The target is a bacterial zinc-binding dehydrogenase, possibly just one domain of it.

Target sequence: FMIDPGHEAANPLQPGPHRPVPLAGKRVLVNGAAGGAGHFAMQLAKWQGAEVIAVAAGRHEAFLRQLGADSVIDYTTAAVEETVRDLDLVIDAP

Starting minibinder sequence: SRRAIVEIRTTVDEETLEVILAARVTIEDEEGVSTPELNARQPLSEGREEFSERAKGIAIFLLRAMGFSNITFERDGNIITIYASDDDQ

Here is the predicted structure of the unmutated complex.
Amino acid sequence: FMIDPGHEAANPLQPGPHRPVPLAGKRVLVNGAAGGAGHFAMQLAKWQGAEVIAVAAGRHEAFLRQLGADSVIDYTTAAVEETVRDLDLVIDAP
Amino acid sequence: SRRAIVEIRTTVDEETLEVILAARVTIEDEEGVSTPELNARQPLSEGREEFSERAKGIAIFLLRAMGFSNITFERDGNIITIYASDDDQ
Repeated sequence: FMIDPGHEAANPLQPGPHRPVPLAGKRVLVNGAAGGAGHFAMQLAKWQGAEVIAVAAGRHEAFLRQLGADSVIDYTTAAVEETVRDLDLVIDAP
Repeated sequence: SRRAIVEIRTTVDEETLEVILAARVTIEDEEGVSTPELNARQPLSEGREEFSERAKGIAIFLLRAMGFSNITFERDGNIITIYASDDDQ
């Protein structure tokens, strides 16, 4: 039994055009973005208007971009601290 | 001033042996804006209570980043409710 069998909307968390977005202009990195807590963190940060940088193994990139990640870093091929600059928030969700 | 309410609940999908976390965030400033229901999953073997506690921590962290300074929470079984305001109290 699936919890949410008809829930397929892309970018369901995109804010509406007339709503305040408290994290607009903020760069939020989500470490462990492919895990359950990471998925939650990404959705909430994106709902708040953030630029979301997801850190996960590369096989997850298409899925994470569908969830609203603005960029995806494959930690298996790159050192995250050498790849990104000027982060406002880091969420550690592995 | 703004207020926020975050409700986090978990259930177990016994066919897949996963914990399903469902959350809803409401920001009550001028018009009251709520998320759709947010859903996330992790294997039951990684811990149901750990999943909900981590989600609570992430929600509180993000609420603070959004400017909410007065944050409390309560737990009733599998439901965690977080209350936040940006009023200086």

All structures and outcomes here were computed, not measured, with effects on binding inferred from models of the complex.

## Trial 1

Ser34Trp, Ala40Trp and Arg54Ile were made together in the starting binder, the initial reference. Ser34 grazed target Trp47, Ala40 lay against target Gly36, and the helix residue Arg54 touched target Ala37 and hydrogen-bonded to the backbone of target Pro94.

The variant underperformed badly in silico, and no reliable complex emerged. Crowding by either tryptophan could be responsible, as could the loss of arginine's hydrogen bond.

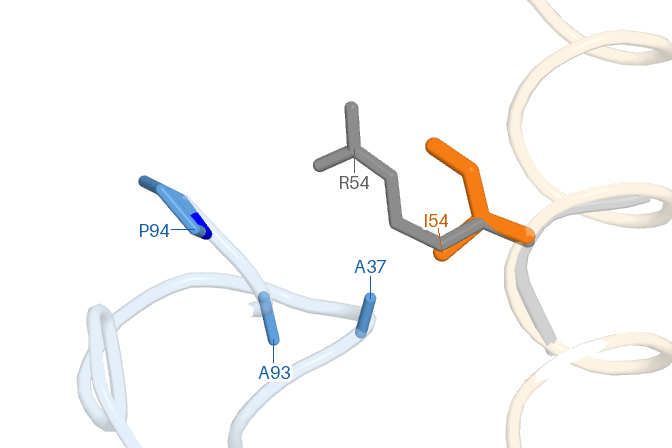
Arg54Ile, overlaid on the reference pose near target Ala37, Ala93 and Pro94, with the old side chain gray, the new one orange and target residues blue. These views use one predicted model apiece and draw its polar contacts as dashes; some don't hold up in repeat predictions, and the text doesn't count them.

## Trial 2

Leu62Arg changed a binder helix residue that rested on target Leu44 and Ile91.

In silico it underperformed by a wide margin, leaving the binder without a dependable pose. Burying a charge among aliphatic side chains is costly, so this site probably needs a nonpolar residue.

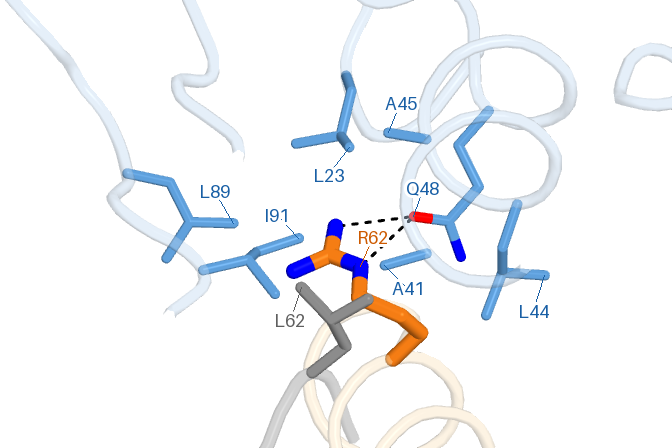
Leu62Arg amid target Ala41, Leu44, Ala45 and Ile91.

## Trial 3

Ile27Leu and Ala40Phe altered neighboring binder strands, where Ile27 met target Trp47 and Ala40 met target Gly36.

The pair severely underperformed in silico and could not be docked with confidence. Ile27Leu is the milder change, so a bulky ring at binder position 40, as in trial 1, is the likelier cause.

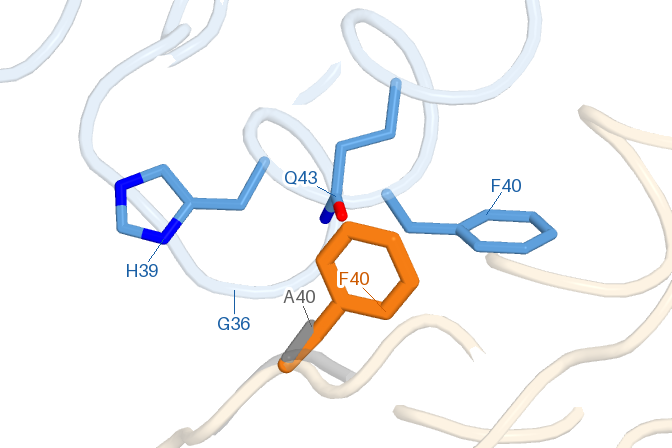
Ala40Phe, overlaid on the reference pose near target Gly36, His39, Phe40 and Gln43.

## Trial 4

Ser69Lys replaced a binder strand residue that had no consistent contact with the target.

It performed on a par with the reference in silico and was not kept. The lysine also stayed clear of the target, which probably explains its neutrality, although binder Leu38 picked up target Leu44.

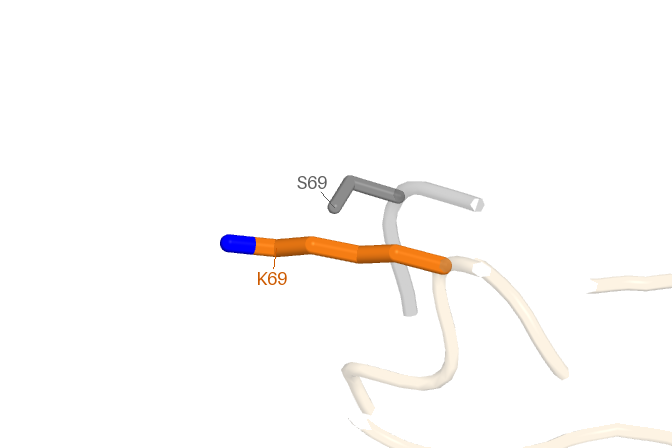
Ser69Lys, with no target residue close enough to draw.

## Trial 5

Glu15Lys, Ala55Gly and Ile58Lys came next. Binder Glu15 sat in a loop with no lasting target contact. On the binder helix, Ala55 touched target Phe40, and Ile58 nestled among target Ala37, Phe40, Ala41 and Ile91.

This combination heavily underperformed in silico, with no trustworthy pose. Lysine would bring charge into a hydrophobic patch, and glycine would remove a methyl group while loosening the helix. Either might have sufficed.

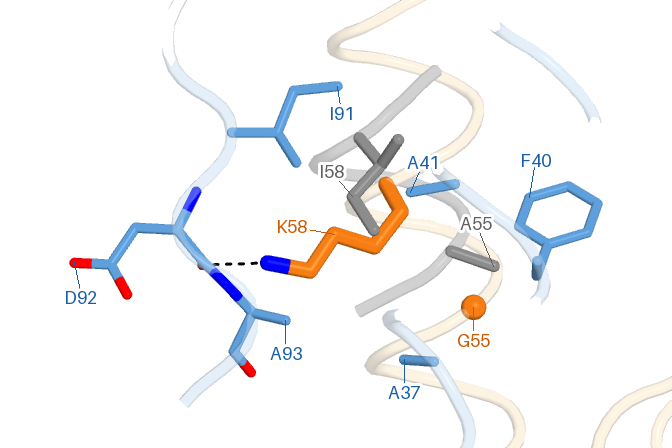
Ile58Lys and Ala55Gly near target Ala37, Phe40, Ala41 and Ile91.

## Trial 6

Phe61Leu shrank a binder helix residue that covered Leu89 and Ile91 on the target's strand.

The variant outperformed the reference in silico and replaced it. Leu61 kept only target Leu89, binder Ala65 lost its packing on that residue, and binder Leu38 gained target Leu44. These contacts do not readily explain the improvement.

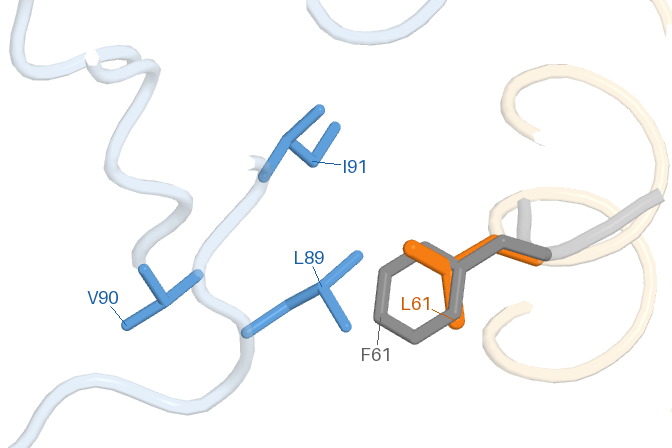
Phe61Leu beside target Leu89, Val90 and Ile91.

## Trial 7

Pro36Glu was made in the binder's third strand, where the proline had no stable target contact.

It outperformed in silico and was carried forward. Glu36 lay against target Trp47, and binder Met66 gained target Leu44, while binder Phe51 lost target Ala37. Proline restricts the backbone, so removing it may have let the strand settle against the tryptophan.

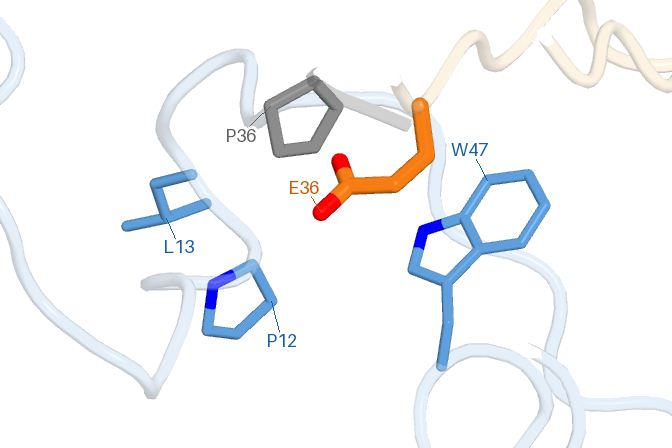
Pro36Glu with target Pro12, Leu13 and Trp47.

## Trial 8

Glu36His exchanged the binder residue now resting on target Trp47.

In silico the variant matched the reference, which stayed in place. Histidine also touched the tryptophan, though binder Met66 lost target Leu44. The negative charge was apparently dispensable.

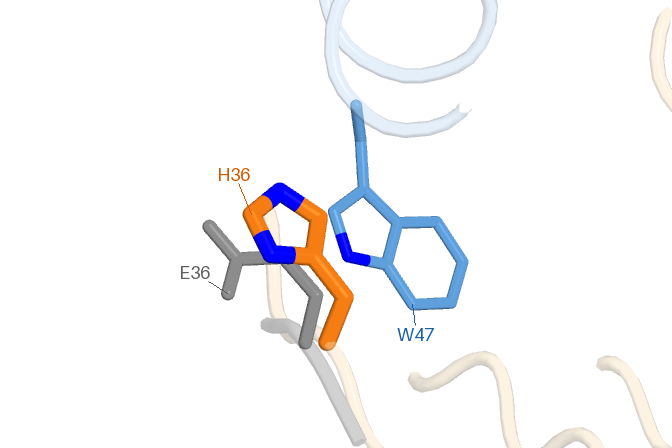
Glu36His next to target Trp47.

## Trial 9

Ala23Met lengthened a binder strand residue that pressed on target Phe40.

The result greatly underperformed in silico. Met23 still reached the ring, but binder Ile58 and Ala59 lost it, and binder Ala40 lost target His39, a contact present in the current reference. The longer side chain probably propped the surfaces apart. Added hydrophobic bulk can cost its neighbors more than it contributes.

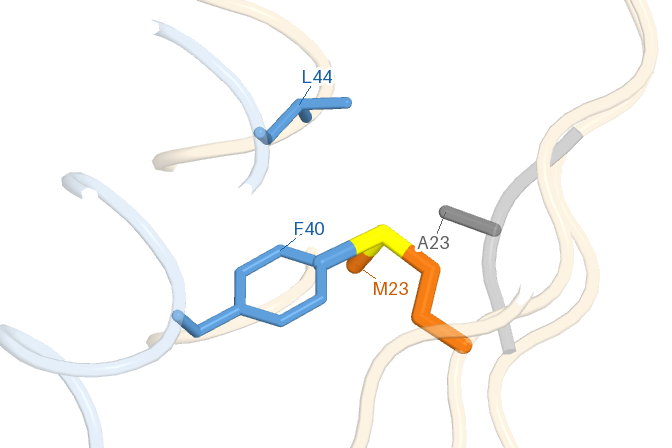
Ala23Met beside target Phe40 and Leu44.

## Trial 10

Ala40Glu, Arg41Leu and Ala55Glu were combined. Binder Ala40 fitted against target Gly36, His39 and Phe40, binder Arg41 brushed target Gly36, and binder Ala55 lay on target Phe40.

Together they underperformed sharply in silico. Glu40 only skimmed the target helix, Leu41 made no persistent contact, and Glu55 remained on target Phe40. Carboxylates probably suit these snug, largely nonpolar sites poorly, but no single substitution can be blamed.

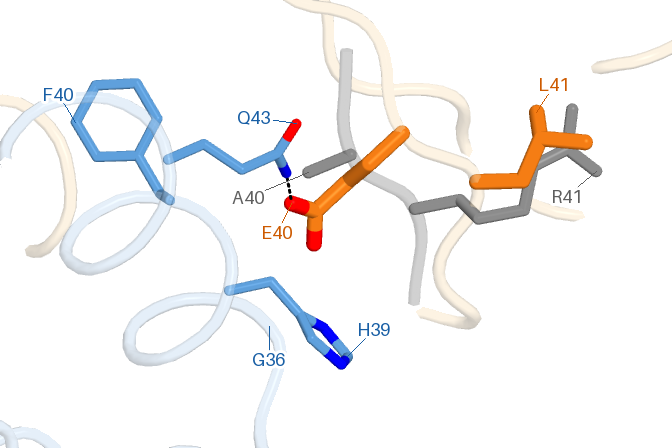
Ala40Glu and Arg41Leu near target Gly36, His39, Phe40 and Gln43, with the old binder overlaid on the new pose.

## Trial 11

This trial made Leu21Asn, Ala55Ser and Ala65Gly. Binder Leu21 and Ala55 both contacted target Phe40, while binder Ala65 lightly touched target Leu23 and Leu89.

The variant underperformed the reference by a long way in silico. Asn21 left the target, Ser55 stayed on target Phe40, and Gly65 merely grazed target Leu23. Binder Ala40 lost target His39, although binder Phe51, Ile58 and Leu62 gained contacts. A more polar lining around the target's ring, or a helix weakened by glycine, may have outweighed those gains.

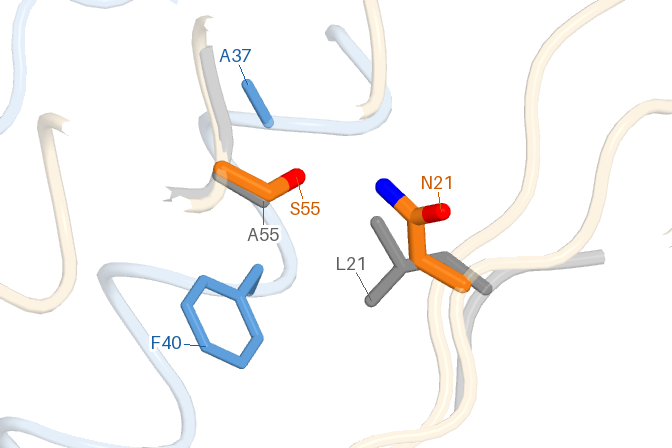
Ala55Ser and Leu21Asn near target Ala37 and Phe40, with the old binder overlaid on the new pose.

## Trial 12

Glu31Ser and Asn39Pro were tried as a pair. Binder Glu31, in a loop, glanced off target His18, and the backbone of binder Asn39 hydrogen-bonded to target Gln43.

The pair outperformed in silico, giving a new reference. Ser31 brushed target Arg19, and Pro39 retained the hydrogen bond, presumably through its carbonyl, since proline has no amide hydrogen. Binder Phe51 regained target Ala37, and binder Leu21 lost target Phe40. Proline may have stiffened the backbone in a useful shape, though neither substitution was tested alone.

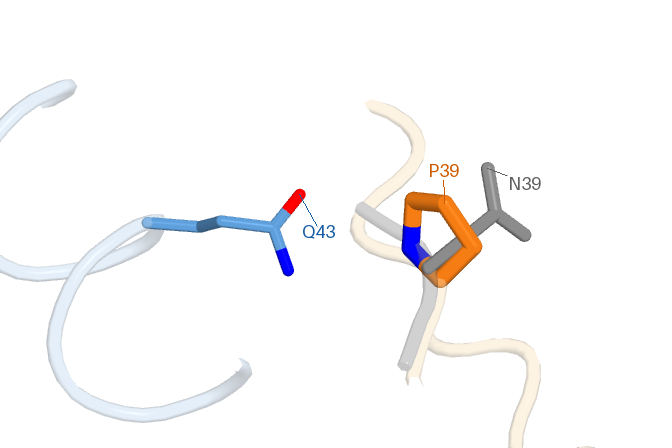
Asn39Pro beside target Gln43.

## Trial 13

Ile58Trp enlarged the binder residue seated among target Ala37, Phe40, Ala41 and Ile91.

In silico, this substitution markedly underperformed. Trp58 extended to target Asp92 and Ala93 but gave up target Phe40. Binder Leu62 gained target Ala41, while binder Arg54 lost target Ala37. With these neighbors, the large ring may have shifted the helix unfavorably.

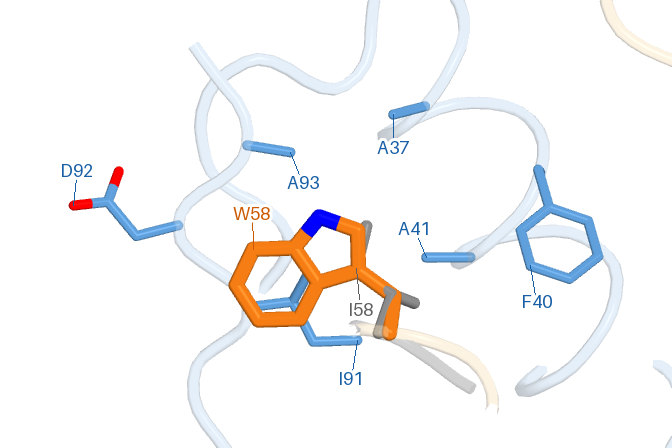
Ile58Trp among target Ala37, Phe40, Ala41, Ile91, Asp92 and Ala93.

## Trial 14

Glu36Ala trimmed the binder side chain lying on target Trp47.

The variant was level with the reference in silico and was set aside. Even alanine reached the tryptophan. Since glutamate, histidine and alanine served similarly, the gain in trial 7 probably came from removing proline.

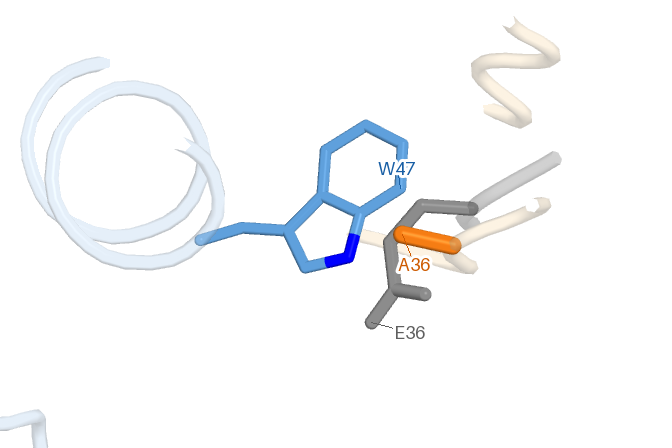
Glu36Ala next to target Trp47.

## Trial 15

Ala59Trp replaced a small binder helix residue in contact with target Phe40.

It underperformed drastically in silico, and no credible pose was found. The target's ring probably occupies the space that alanine leaves, with no room for an indole.

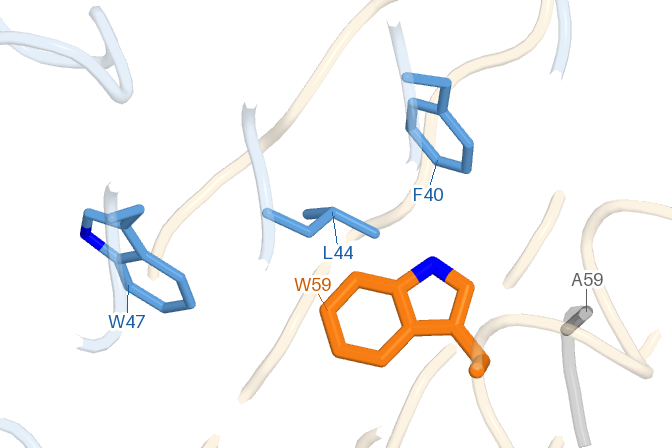
Ala59Trp near target Phe40, Leu44 and Trp47.

## Trial 16

Glu36Ala, Ala40Ser and Leu61Phe were introduced together. In the reference, these binder positions touched, respectively, target Trp47, target His39 and Phe40, and target Leu89.

The set neither outperformed nor underperformed in silico and was not adopted. Ala36 held target Trp47, while Ser40 touched target Gly36 and His39 and hydrogen-bonded to the former's backbone. Phe61 recovered target Ile91, and binder Ala65 packed on target Leu89. Serine seems small enough for position 40, though opposing effects could have canceled.

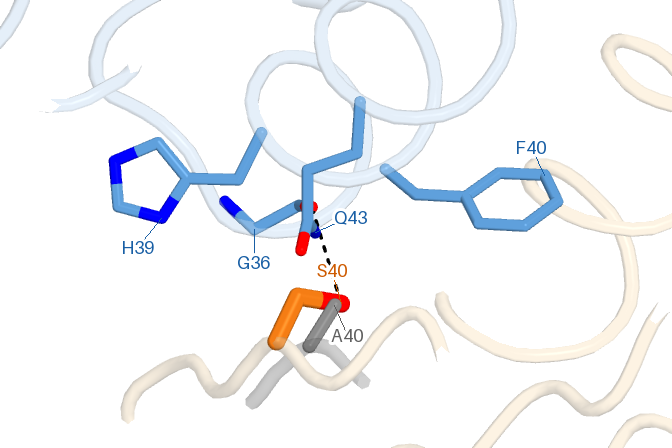
Ala40Ser near target Gly36, His39, Phe40 and Gln43.

## Trial 17

The substitutions were Leu38Asp, Pro39Gln and Ala59Val. Binder Leu38 spanned target Phe40, Gln43 and Leu44, the backbone of binder Pro39 bonded to target Gln43, and binder Ala59 met target Phe40.

This variant strongly underperformed in silico. Asp38 hydrogen-bonded to target Gln43 but abandoned the hydrophobic residues, Gln39 lost the backbone bond, and Val59 stayed on target Phe40. Binder Glu36 gained a hydrogen bond to target Trp47, while binder Met66 lost target Leu44. The new polar bonds apparently could not repay the lost packing, and valine may also have crowded the ring.

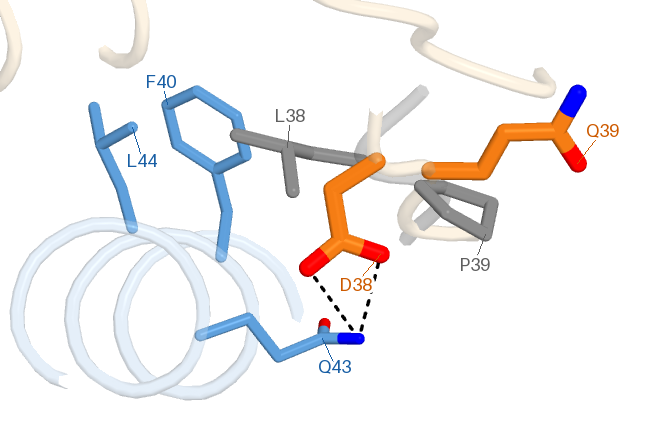
Leu38Asp and Pro39Gln beside target Phe40, Gln43 and Leu44.

## Trial 18

Ala23Gly, Ile27Met and Ser34Lys all fell in the binder's sheet. Ala23 touched target Phe40, Ile27 lay on target Trp47 and Gln48, and Ser34 skimmed target Arg19 and Trp47.

In silico the variant tied with the reference, which was retained. Met27 preserved its predecessor's contacts, and Lys34 leaned more firmly on target Arg19 and Trp47. Gly23 hardly reached target Phe40, but binder Leu21 regained it, perhaps compensating. Position 23 seemed to tolerate shrinking better than growth.

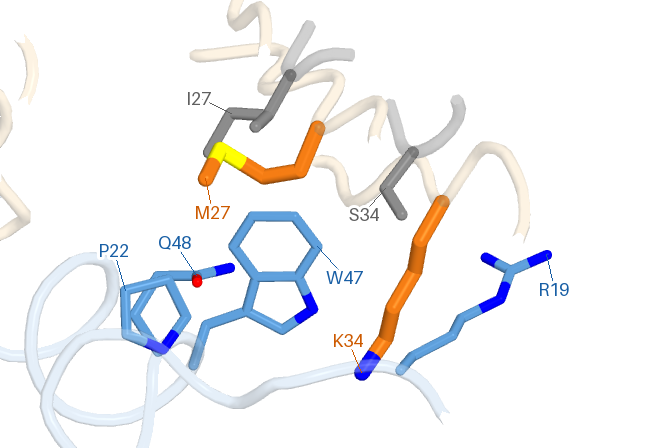
Ile27Met and Ser34Lys near target Arg19, Pro22, Trp47 and Gln48.

## Trial 19

Ser31Glu, Ile58Trp and Leu61Phe were made together. Binder Ser31 grazed target Arg19, binder Ile58 sat among target Ala37, Phe40, Ala41 and Ile91, and binder Leu61 touched target Leu89.

The combination outperformed in silico and became the reference. Glu31 lightly touched target His18, Arg19 and Pro20. Trp58 covered target Ala41, Ile91, Asp92 and Ala93, and Phe61 covered target Leu89 and Ile91. Binder Leu62 gained target Ala41, binder Ala65 gained target Leu89, and the backbone of binder Arg41 hydrogen-bonded to target His39.

Ile58Trp alone had done poorly on the same reference, so its effect depended on context. Phe61, one helical turn away, may have helped seat the tryptophan, although a role for Glu31 cannot be excluded.

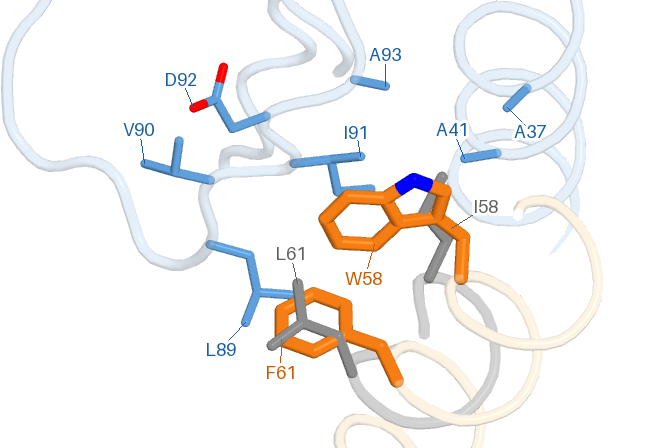
Ile58Trp and Leu61Phe near target Ala41, Leu89, Ile91, Asp92 and Ala93.

## The best design and what the target favors

The design from trial 19 was the best overall and far outperformed the start in silico, with a confidently predicted interface. Positions 31 and 61 had reverted, leaving Pro36Glu, Asn39Pro and Ile58Trp as the net substitutions.

Final sequence: SRRAIVEIRTTVDEETLEVILAARVTIEDEEGVSTEELPARQPLSEGREEFSERAKGWAIFLLRAMGFSNITFERDGNIITIYASDDDQ

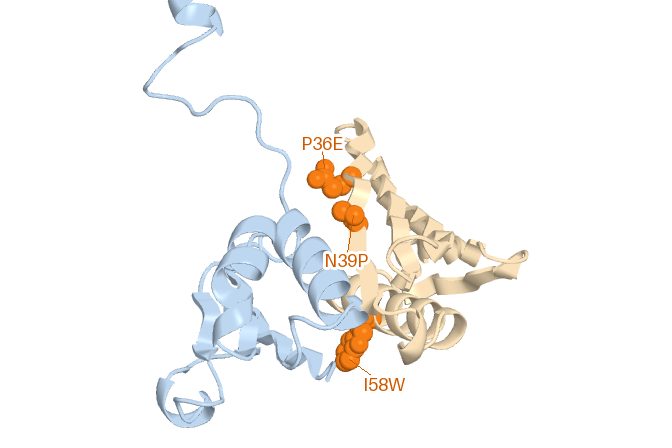
The final complex, with the target pale blue, the binder pale orange and side chains that differ from the start as orange spheres.

The predictions favor a close, largely nonpolar fit around target Phe40, lined by small side chains at binder positions 23, 40, 55 and 59. Alanine suited them all, and glycine at 23 and serine at 40 were tolerated in combinations. Target Leu44 and the strand bearing Leu89 and Ile91 call for larger hydrophobic partners, supplied by binder Leu38, Trp58, Phe61, Leu62 and Met66. Binder Val25 and Ile27 cover target Trp47, where position 36 accepted each replacement tried for proline.

The modelled polar links join binder Asp29 to target Arg19 in a salt bridge, the backbones of binder Pro39 and Arg41 to target Gln43 and His39, and binder Arg54 to the backbone of target Ala93 and Pro94. None was tested in isolation.

The predictions argue against bulk around target Phe40 and against charge in the hydrophobic center, most clearly at binder position 62 and probably at 38 and 58. They favor tryptophan at 58 only with suitable companions, here Phe61 and Glu31.